Interviewer: The target is a GNAT family N-acetyltransferase: MKRIYTTSDNPDFKHLTRLFDEYLVDIDGDQKDFFSHHNNKYLKHVLVVYENEEAVGCGAFKEYDTVTAEIKRMFVHPEKRGKGIATFILNEIEKWANEYGYHNFILETSPKLENAIALYKKSGYNLIPNFGQYIGIENSICMKKEK

The starting design is a 73-residue minibinder: MSDEKVRELLEKGMKEAKERGDPNIEIRLEIPNYGFVVYEPDEDLDELFKLLLRPILPGEKNGEVTQRLVKVN

Predicted starting complex, target first:
């Protein structure tokens, strides 16, 4: 599967994440400004995946601590779901993060994103108490994968 | 860097990877200030080049593109 390892400045990533943000507004209602602020920050490690020259999915990671990476911006175009693309992206991001010495992974997601939660559970992630900026945020769940 | 030089670089990397014959080596085309693309030694060069012609095409605005072989665990 064709892919580019890049930054959040990539235009295809910006397009995909705009679609993702629009979907999140439908789910989260009036919390748009909060999630927009936290989700628009620069990301140095972004993966974009292509099918027939079309960008179909993305994901990213950033440092949480010296051995833990936080997974960010996991999204697959709705018309391309059910093909194992999200699993591929997650696996590639974890391998990429391993190159920097990260062997633990954490993330935040919406309790309403049931397919995402199922993906993470199947991939070895477990529920944890909310961490960092998500502490006290009711509409967020956090998950972690160790080793 | 021109399209011709990028194609020459890709061809050189594919040849070197084939000569090493190690299935755990990937070829990374590194594009300054943008990132890298991974490709296989037997990949269709025209399909790969179409991806690179998108807004990540190197040379004239982003400095010189390089590549390296990386052992993948």
């Amino acid at each position: 599967m064709k892919r580019i390892y890049t930054t959040s400045d990539n235009p295809d990533f910006k397009h995909l994440t705009r679609l993702f943000d629009e979907y999140l507004v439908d789910i989260d209602g009036d919390q748009k400004d909060f999630f927009s602020h936290h989700n628009n920050k620069y990301l140095k490690h972004v993966l974009v995946v292509y099918e027939n020259e079309e960008a179909v999915g993305c994901g990213a990671f950033k440092e949480y601590d010296t051995v833990t990476a936080e997974i960010k911006r996991m999204f697959v175009h709705p018309e391309k779901r059910g093909k194992g693309i999200a699993t591929f992206i997650l696996n590639e991001i974890e391998k990429w993060a391993n190159e920097y010495g990260y062997h633990n992974f954490i993330l935040e997601t919406s309790p309403k994103l049931e397919n995402a939660i199922a993906l993470y559970k199947k991939s070895g992630y477990n529920l944890i108490p909310n961490f960092g900026q998500y502490i006290g945020i009711e509409n967020s769940i956090c998950m972690k994968k160790e080793k | 860097m021109s399209d011709e030089k990028v194609r020459e670089l890709l061809e050189k990397g594919m040849k070197e990877a084939k000569e090493r014959g190690d299935p755990n080596i990937e070829i990374r085309l590194e594009i300054p200030n943008y990132g890298f693309v991974v490709y296989e030694p037997d990949e269709d060069l025209d399909e790969l080049f179409k991806l690179l012609l998108r807004p990540i095409l190197p040379g004239e605005k982003n400095g010189e593109v390089t590549q390296r072989l990386v052992k993948v665990n």

How does it sit on the target?

Designer: The prediction cannot place it reliably. Every structure and binding effect here is a computed estimate that only experiments could confirm.

Interviewer: Each step edits the parent, the best design so far. What about proline in place of Arg28 in the binder's first strand, with arginine in place of Tyr34 in its second?

Designer: The pair is disfavored by the calculation. Proline lacks the backbone NH that strands use to pair, but with two edits and no dependable pose, neither can be singled out.

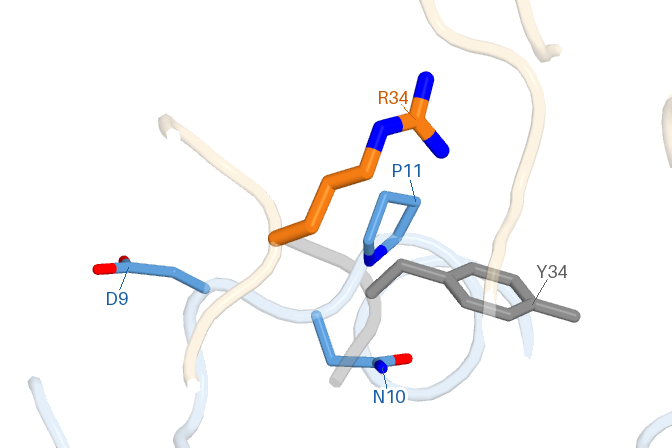
Arginine in place of Tyr34 near target Asp9, Asn10 and Pro11, with the old binder laid onto the new pose, the old side chain gray, the new one orange and target residues blue. These views use one predicted model apiece and draw its polar contacts as dashes; the discussion ignores those that don't recur across predictions.

Interviewer: And asparagine in place of Arg54, in the binder's second helix?

Designer: That is predicted to be harmless, though no help. A positive charge goes, the placement stays uncertain, and the parent is kept.

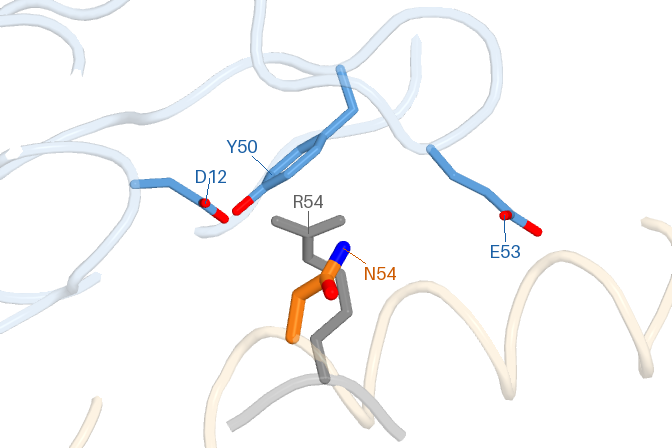
Asparagine in place of Arg54, with target Asp12, Tyr50 and Glu53.

Interviewer: Suppose it is glutamine in place of Arg54, plus arginine in place of Glu26 in the first strand?

Designer: Together they are expected to hurt. One removes a charge and the other reverses one, but there are no trustworthy contacts to show which matters.

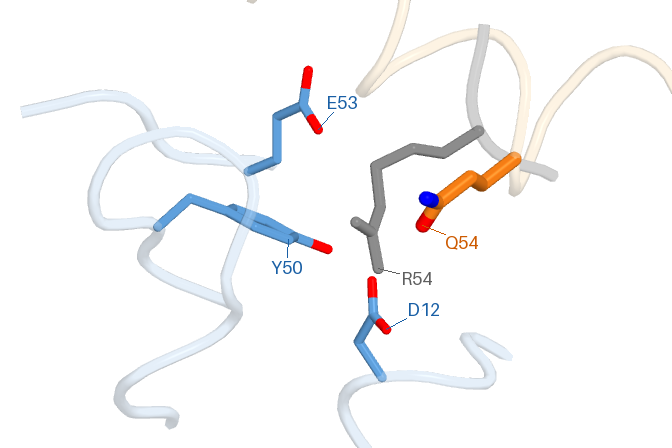
Glutamine in place of Arg54, with target Asp12, Tyr50 and Glu53.

Interviewer: What does proline in place of Arg54 do?

Designer: The predicted effect is neutral. Proline often disturbs a helix, but tolerance in a binder with no settled position says little.

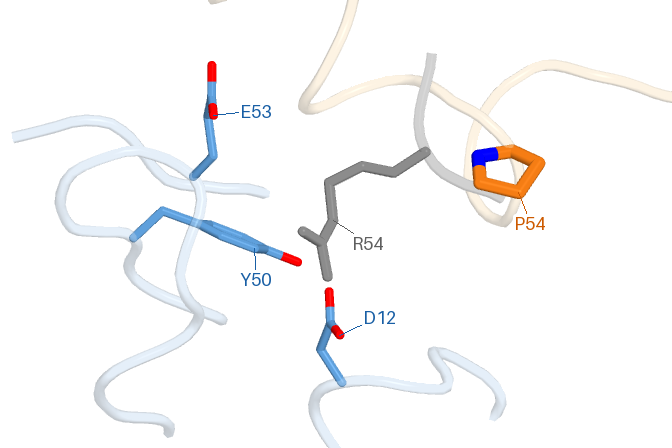
Proline in place of Arg54, beside target Asp12, Tyr50 and Glu53.

Interviewer: And leucine in place of Arg54?

Designer: The calculation is indifferent to it. A hydrophobic side chain here does not anchor the binder either.

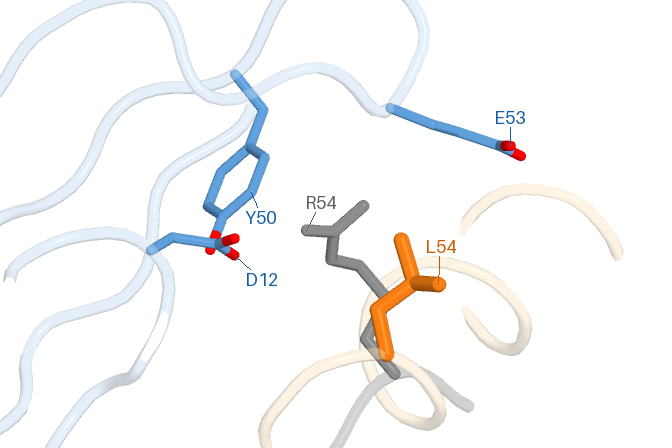
Leucine in place of Arg54, beside target Asp12, Tyr50 and Glu53.

Interviewer: A turn earlier in that helix, how does isoleucine in place of Lys50 fare?

Designer: It is predicted to leave binding about the same. Trading a flexible, charged side chain for a branched hydrocarbon leaves the pose unresolved.

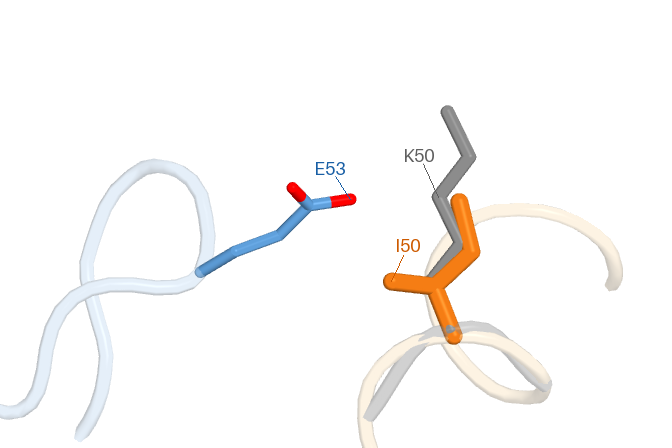
Isoleucine in place of Lys50, with target Glu53.

Interviewer: What about proline in place of Arg28 by itself?

Designer: That is predicted to diminish binding. There are no reliable contacts to compare, so the cost could lie in a distorted strand or in the missing arginine.

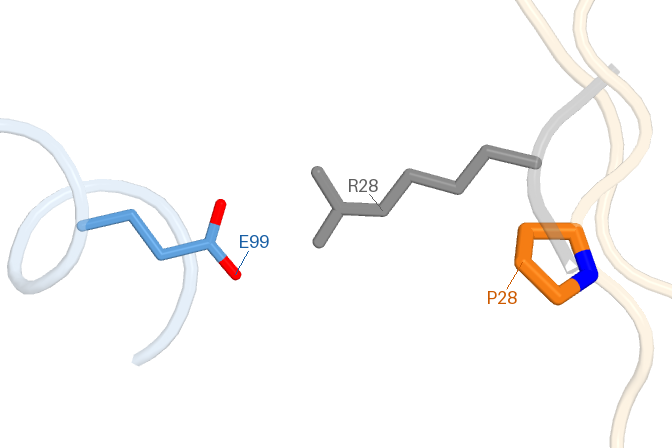
Proline in place of Arg28, with target Glu99.

Interviewer: And isoleucine in place of Val38, in the second strand?

Designer: It is expected neither to help nor to hurt. Both residues suit a strand, and the extra carbon brings no definite placement.

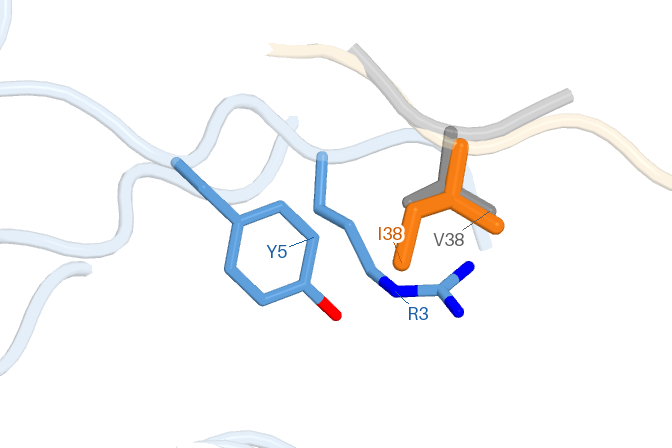
Isoleucine in place of Val38, with target Arg3 and Tyr5.

Interviewer: What happens with aspartate in place of Arg28?

Designer: The predicted effect is negative, and the pose remains uncertain. With proline also disfavored, the arginine itself may be useful, although both replacements are poor strand formers too.

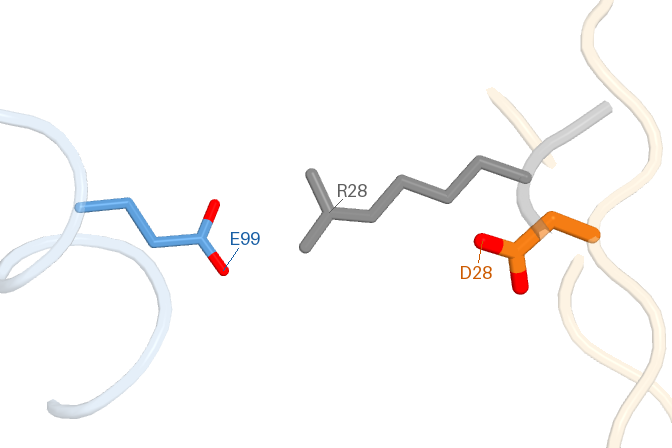
Aspartate in place of Arg28, with target Glu99.

Interviewer: How about glycine in place of Lys50?

Designer: That is predicted to be harmless. Removing the side chain altogether leaves the binder as hard to place as before.

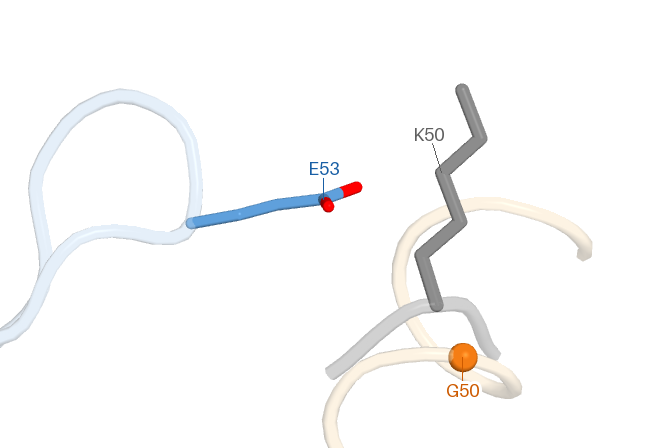
Glycine in place of Lys50, with target Glu53.

Interviewer: And arginine in place of Ile56, in the loop after that helix?

Designer: The calculation neither favors nor disfavors it. No clear interface emerges, and the starting design is still the parent.

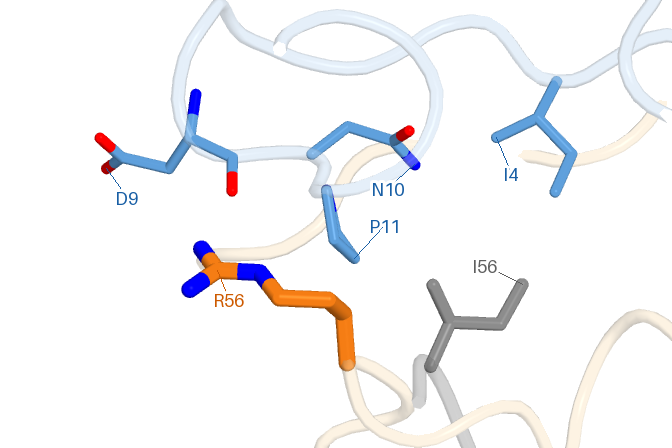
Arginine in place of Ile56, with target Ile4, Asp9, Asn10 and Pro11.

Interviewer: What about leucine in place of Pro55, at the end of the second helix?

Designer: That is predicted to boost binding greatly. The binder now takes a well-defined position, with Leu55 resting against the target's Pro11 and Tyr50. Leucine plausibly offers those rings a larger nonpolar surface, and removing proline may also relax the helix. This design becomes the parent.

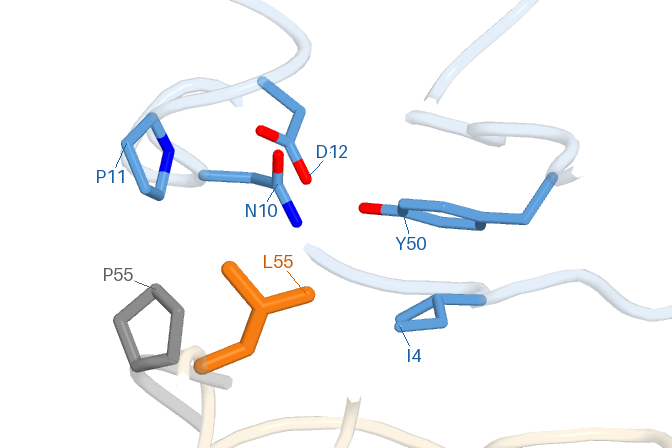
Leucine in place of Pro55, with target Ile4, Asn10, Pro11, Asp12 and Tyr50.

Interviewer: On that parent, how does isoleucine in place of Leu51 do, in the same helix?

Designer: It is predicted to be harmful. Either side chain touches the target's Lys2, Tyr50 and Glu53, so the differences lie elsewhere. Binder Val38 loses its backbone hydrogen bond with target Arg3, and Leu55 leaves target Tyr50. Other contacts appear, including a salt bridge from binder Arg28 to target Glu99, but apparently do not compensate. Isoleucine branches close to the backbone, which may suit this helix less well. Leu51 stays.

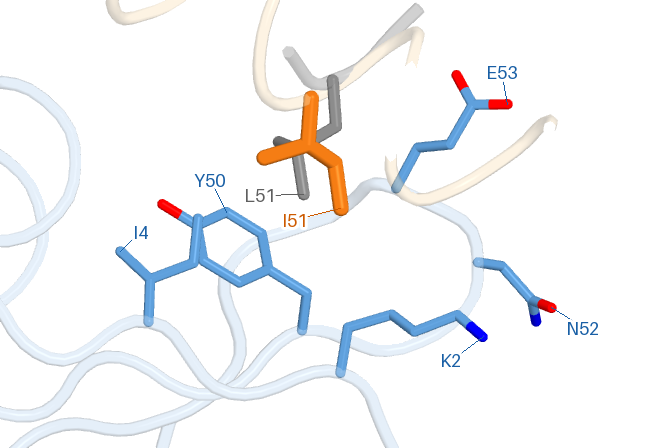
Isoleucine in place of Leu51, with target Lys2, Ile4, Tyr50, Asn52 and Glu53.

Interviewer: What of arginine in place of Lys50 together with lysine in place of Arg54?

Designer: This step is favored by the calculation. Where Lys50 merely touches target Glu53, Arg50 forms a salt bridge with it. The old Arg54 has a salt bridge to target Asp12 and a hydrogen bond to the backbone of Glu53. Lys54 instead lies against the target's Ile4 and Tyr50, a good use of its hydrocarbon stem, and its backbone hydrogen-bonds to target Asn10.

The pose also shifts. Binder Arg28 and Glu40 gain salt bridges to target Glu99 and Arg3 respectively, and binder Phe36 meets target Trp96. Binder Glu26 loses its bridge to Arg3, while Tyr34 gives up its packing against target Thr6 and its hydrogen bond to Asn10. Neither edit can take the credit alone, and both pass into the new parent.

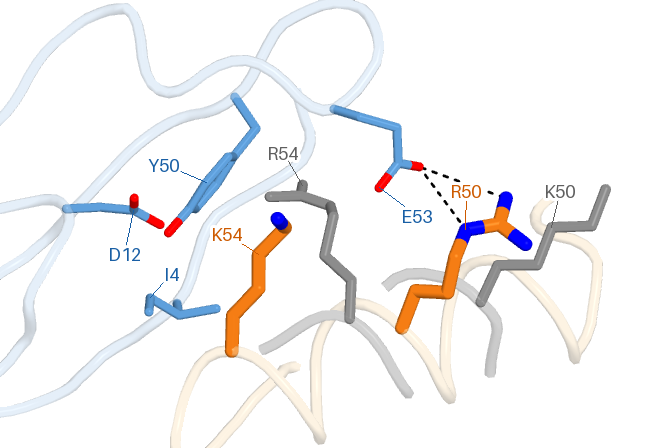
Lysine in place of Arg54 and arginine in place of Lys50 near target Ile4, Asp12, Tyr50 and Glu53, with the old binder laid onto the new pose.

Interviewer: And phenylalanine in place of Tyr39, in the loop after the second strand?

Designer: It is expected to hurt. Tyr39 has no lasting contact with the target, whereas Phe39 touches target Lys2. The binder moves, and despite some regained contacts, its Arg28, Glu40 and Glu47 lose their salt bridges to target Glu99, Arg3 and Lys2. The hydroxyl may support the parent's arrangement indirectly, and the tyrosine is kept.

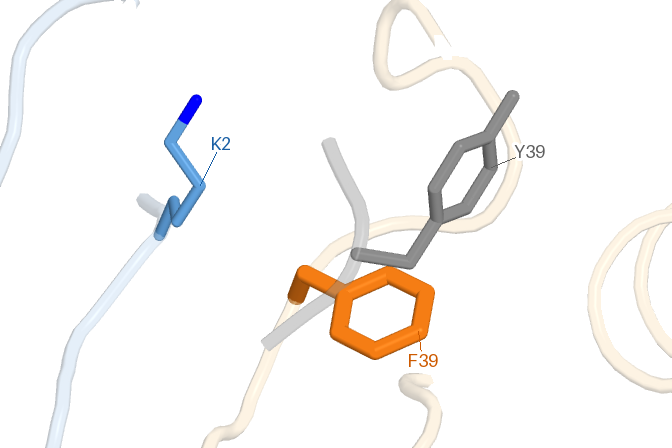
Phenylalanine in place of Tyr39 near target Lys2, with the old binder laid onto the new pose.

Interviewer: What does tryptophan in place of Phe36 do, in the second strand?

Designer: The predicted effect is strongly negative. The residue keeps its backbone hydrogen bond and its packing with target Tyr5, but loses target Trp96. The pose changes, and the same salt bridges break as in the previous step, although other polar contacts form. The larger ring probably fits poorly where phenylalanine meets both aromatics. The parent stands.

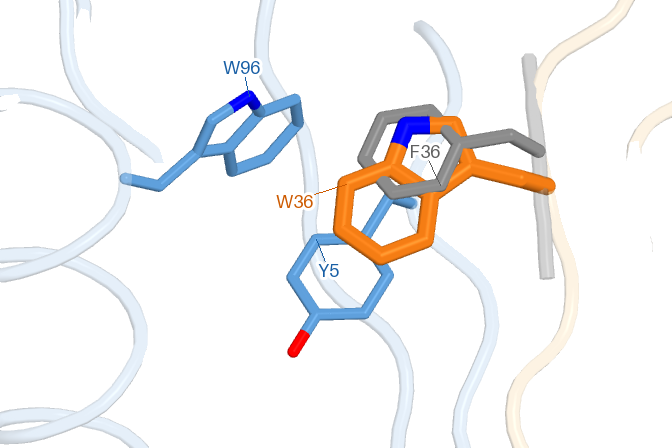
Tryptophan in place of Phe36, with target Tyr5 and Trp96.

Interviewer: Suppose tryptophan in place of Phe36 comes with phenylalanine in place of Tyr34?

Designer: That combination is heavily disfavored by the calculation. In the parent, these positions make backbone hydrogen bonds to target Tyr5 and Thr6. With both edited, the binder can no longer be placed reliably, so there are no new contacts to interpret.

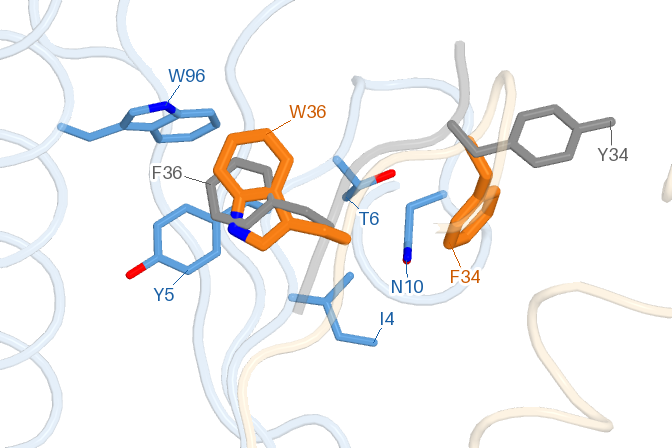
Tryptophan in place of Phe36 and phenylalanine in place of Tyr34, with target Ile4, Tyr5, Thr6, Asn10 and Trp96.

Interviewer: And phenylalanine in place of Tyr34 alone?

Designer: It is predicted to diminish binding sharply. Phe34 keeps the backbone hydrogen bond to target Thr6 and adds contact with target Ile4. But the binder shifts: its Lys54 loses target Asn10 and Tyr50, and its Leu57 leaves target Asp9, while its Val38 and Glu47 find new contacts. The hydroxyl may help set the pose, though the parent's contacts do not show how. The edit is dropped.

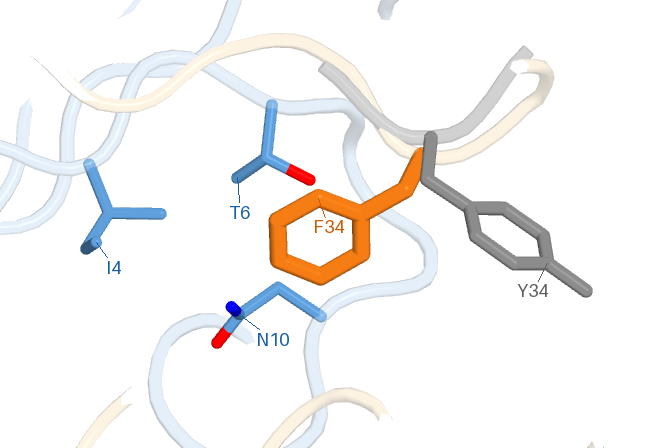
Phenylalanine in place of Tyr34, with target Ile4, Thr6 and Asn10.

Interviewer: Which design comes out best overall?

Designer: The one with arginine in place of Lys50, lysine in place of Arg54 and leucine in place of Pro55. It has a confidently modelled interface and is predicted to bind far better than the start: MSDEKVRELLEKGMKEAKERGDPNIEIRLEIPNYGFVVYEPDEDLDELFRLLLKLILPGEKNGEVTQRLVKVN

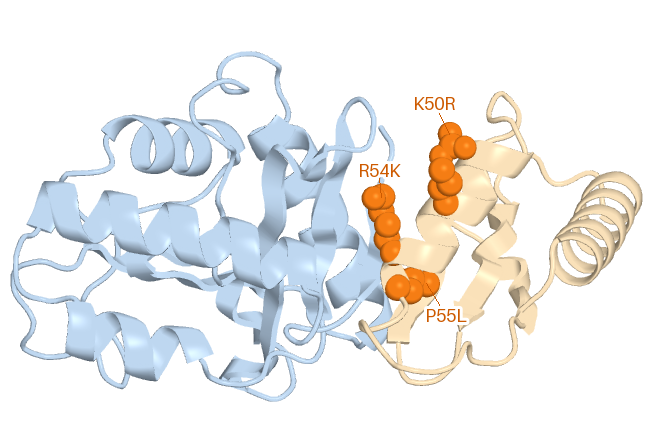
The whole final complex, with the target pale blue, the binder pale orange and the side chains that differ from the start as orange spheres.

Interviewer: So what does this target want from a binder?

Designer: The predictions favor a strand laid along the target's own, with backbone hydrogen bonds from binder Tyr34 and Phe36 to target Thr6 and Tyr5. Phe36 also meets target Tyr5 and Trp96, while binder Val37 and Val38 cover target Ile4 and Tyr5.

Beside that strand, they favor a helix offering nonpolar surface. Binder Leu51, Lys54 and Leu55 gather around target Ile4 in the final pose, and leucine at 55 is the one edit with a large predicted gain on its own. Binder Leu57 and Pro58 extend the contact to target Asp9 and Pro11.

Around this core they favor complementary charges: binder Arg28 and Arg50 for target Glu99 and Glu53, binder Glu40 for target Arg3, and binder Glu43 and Glu47 for target Lys2.

In the binder, they disfavor proline or aspartate at 28, isoleucine at 51, tryptophan at 36, and phenylalanine at 34 or 39. Even those conservative aromatic swaps move the modelled pose, so an edit is best judged by what it does to the whole interface.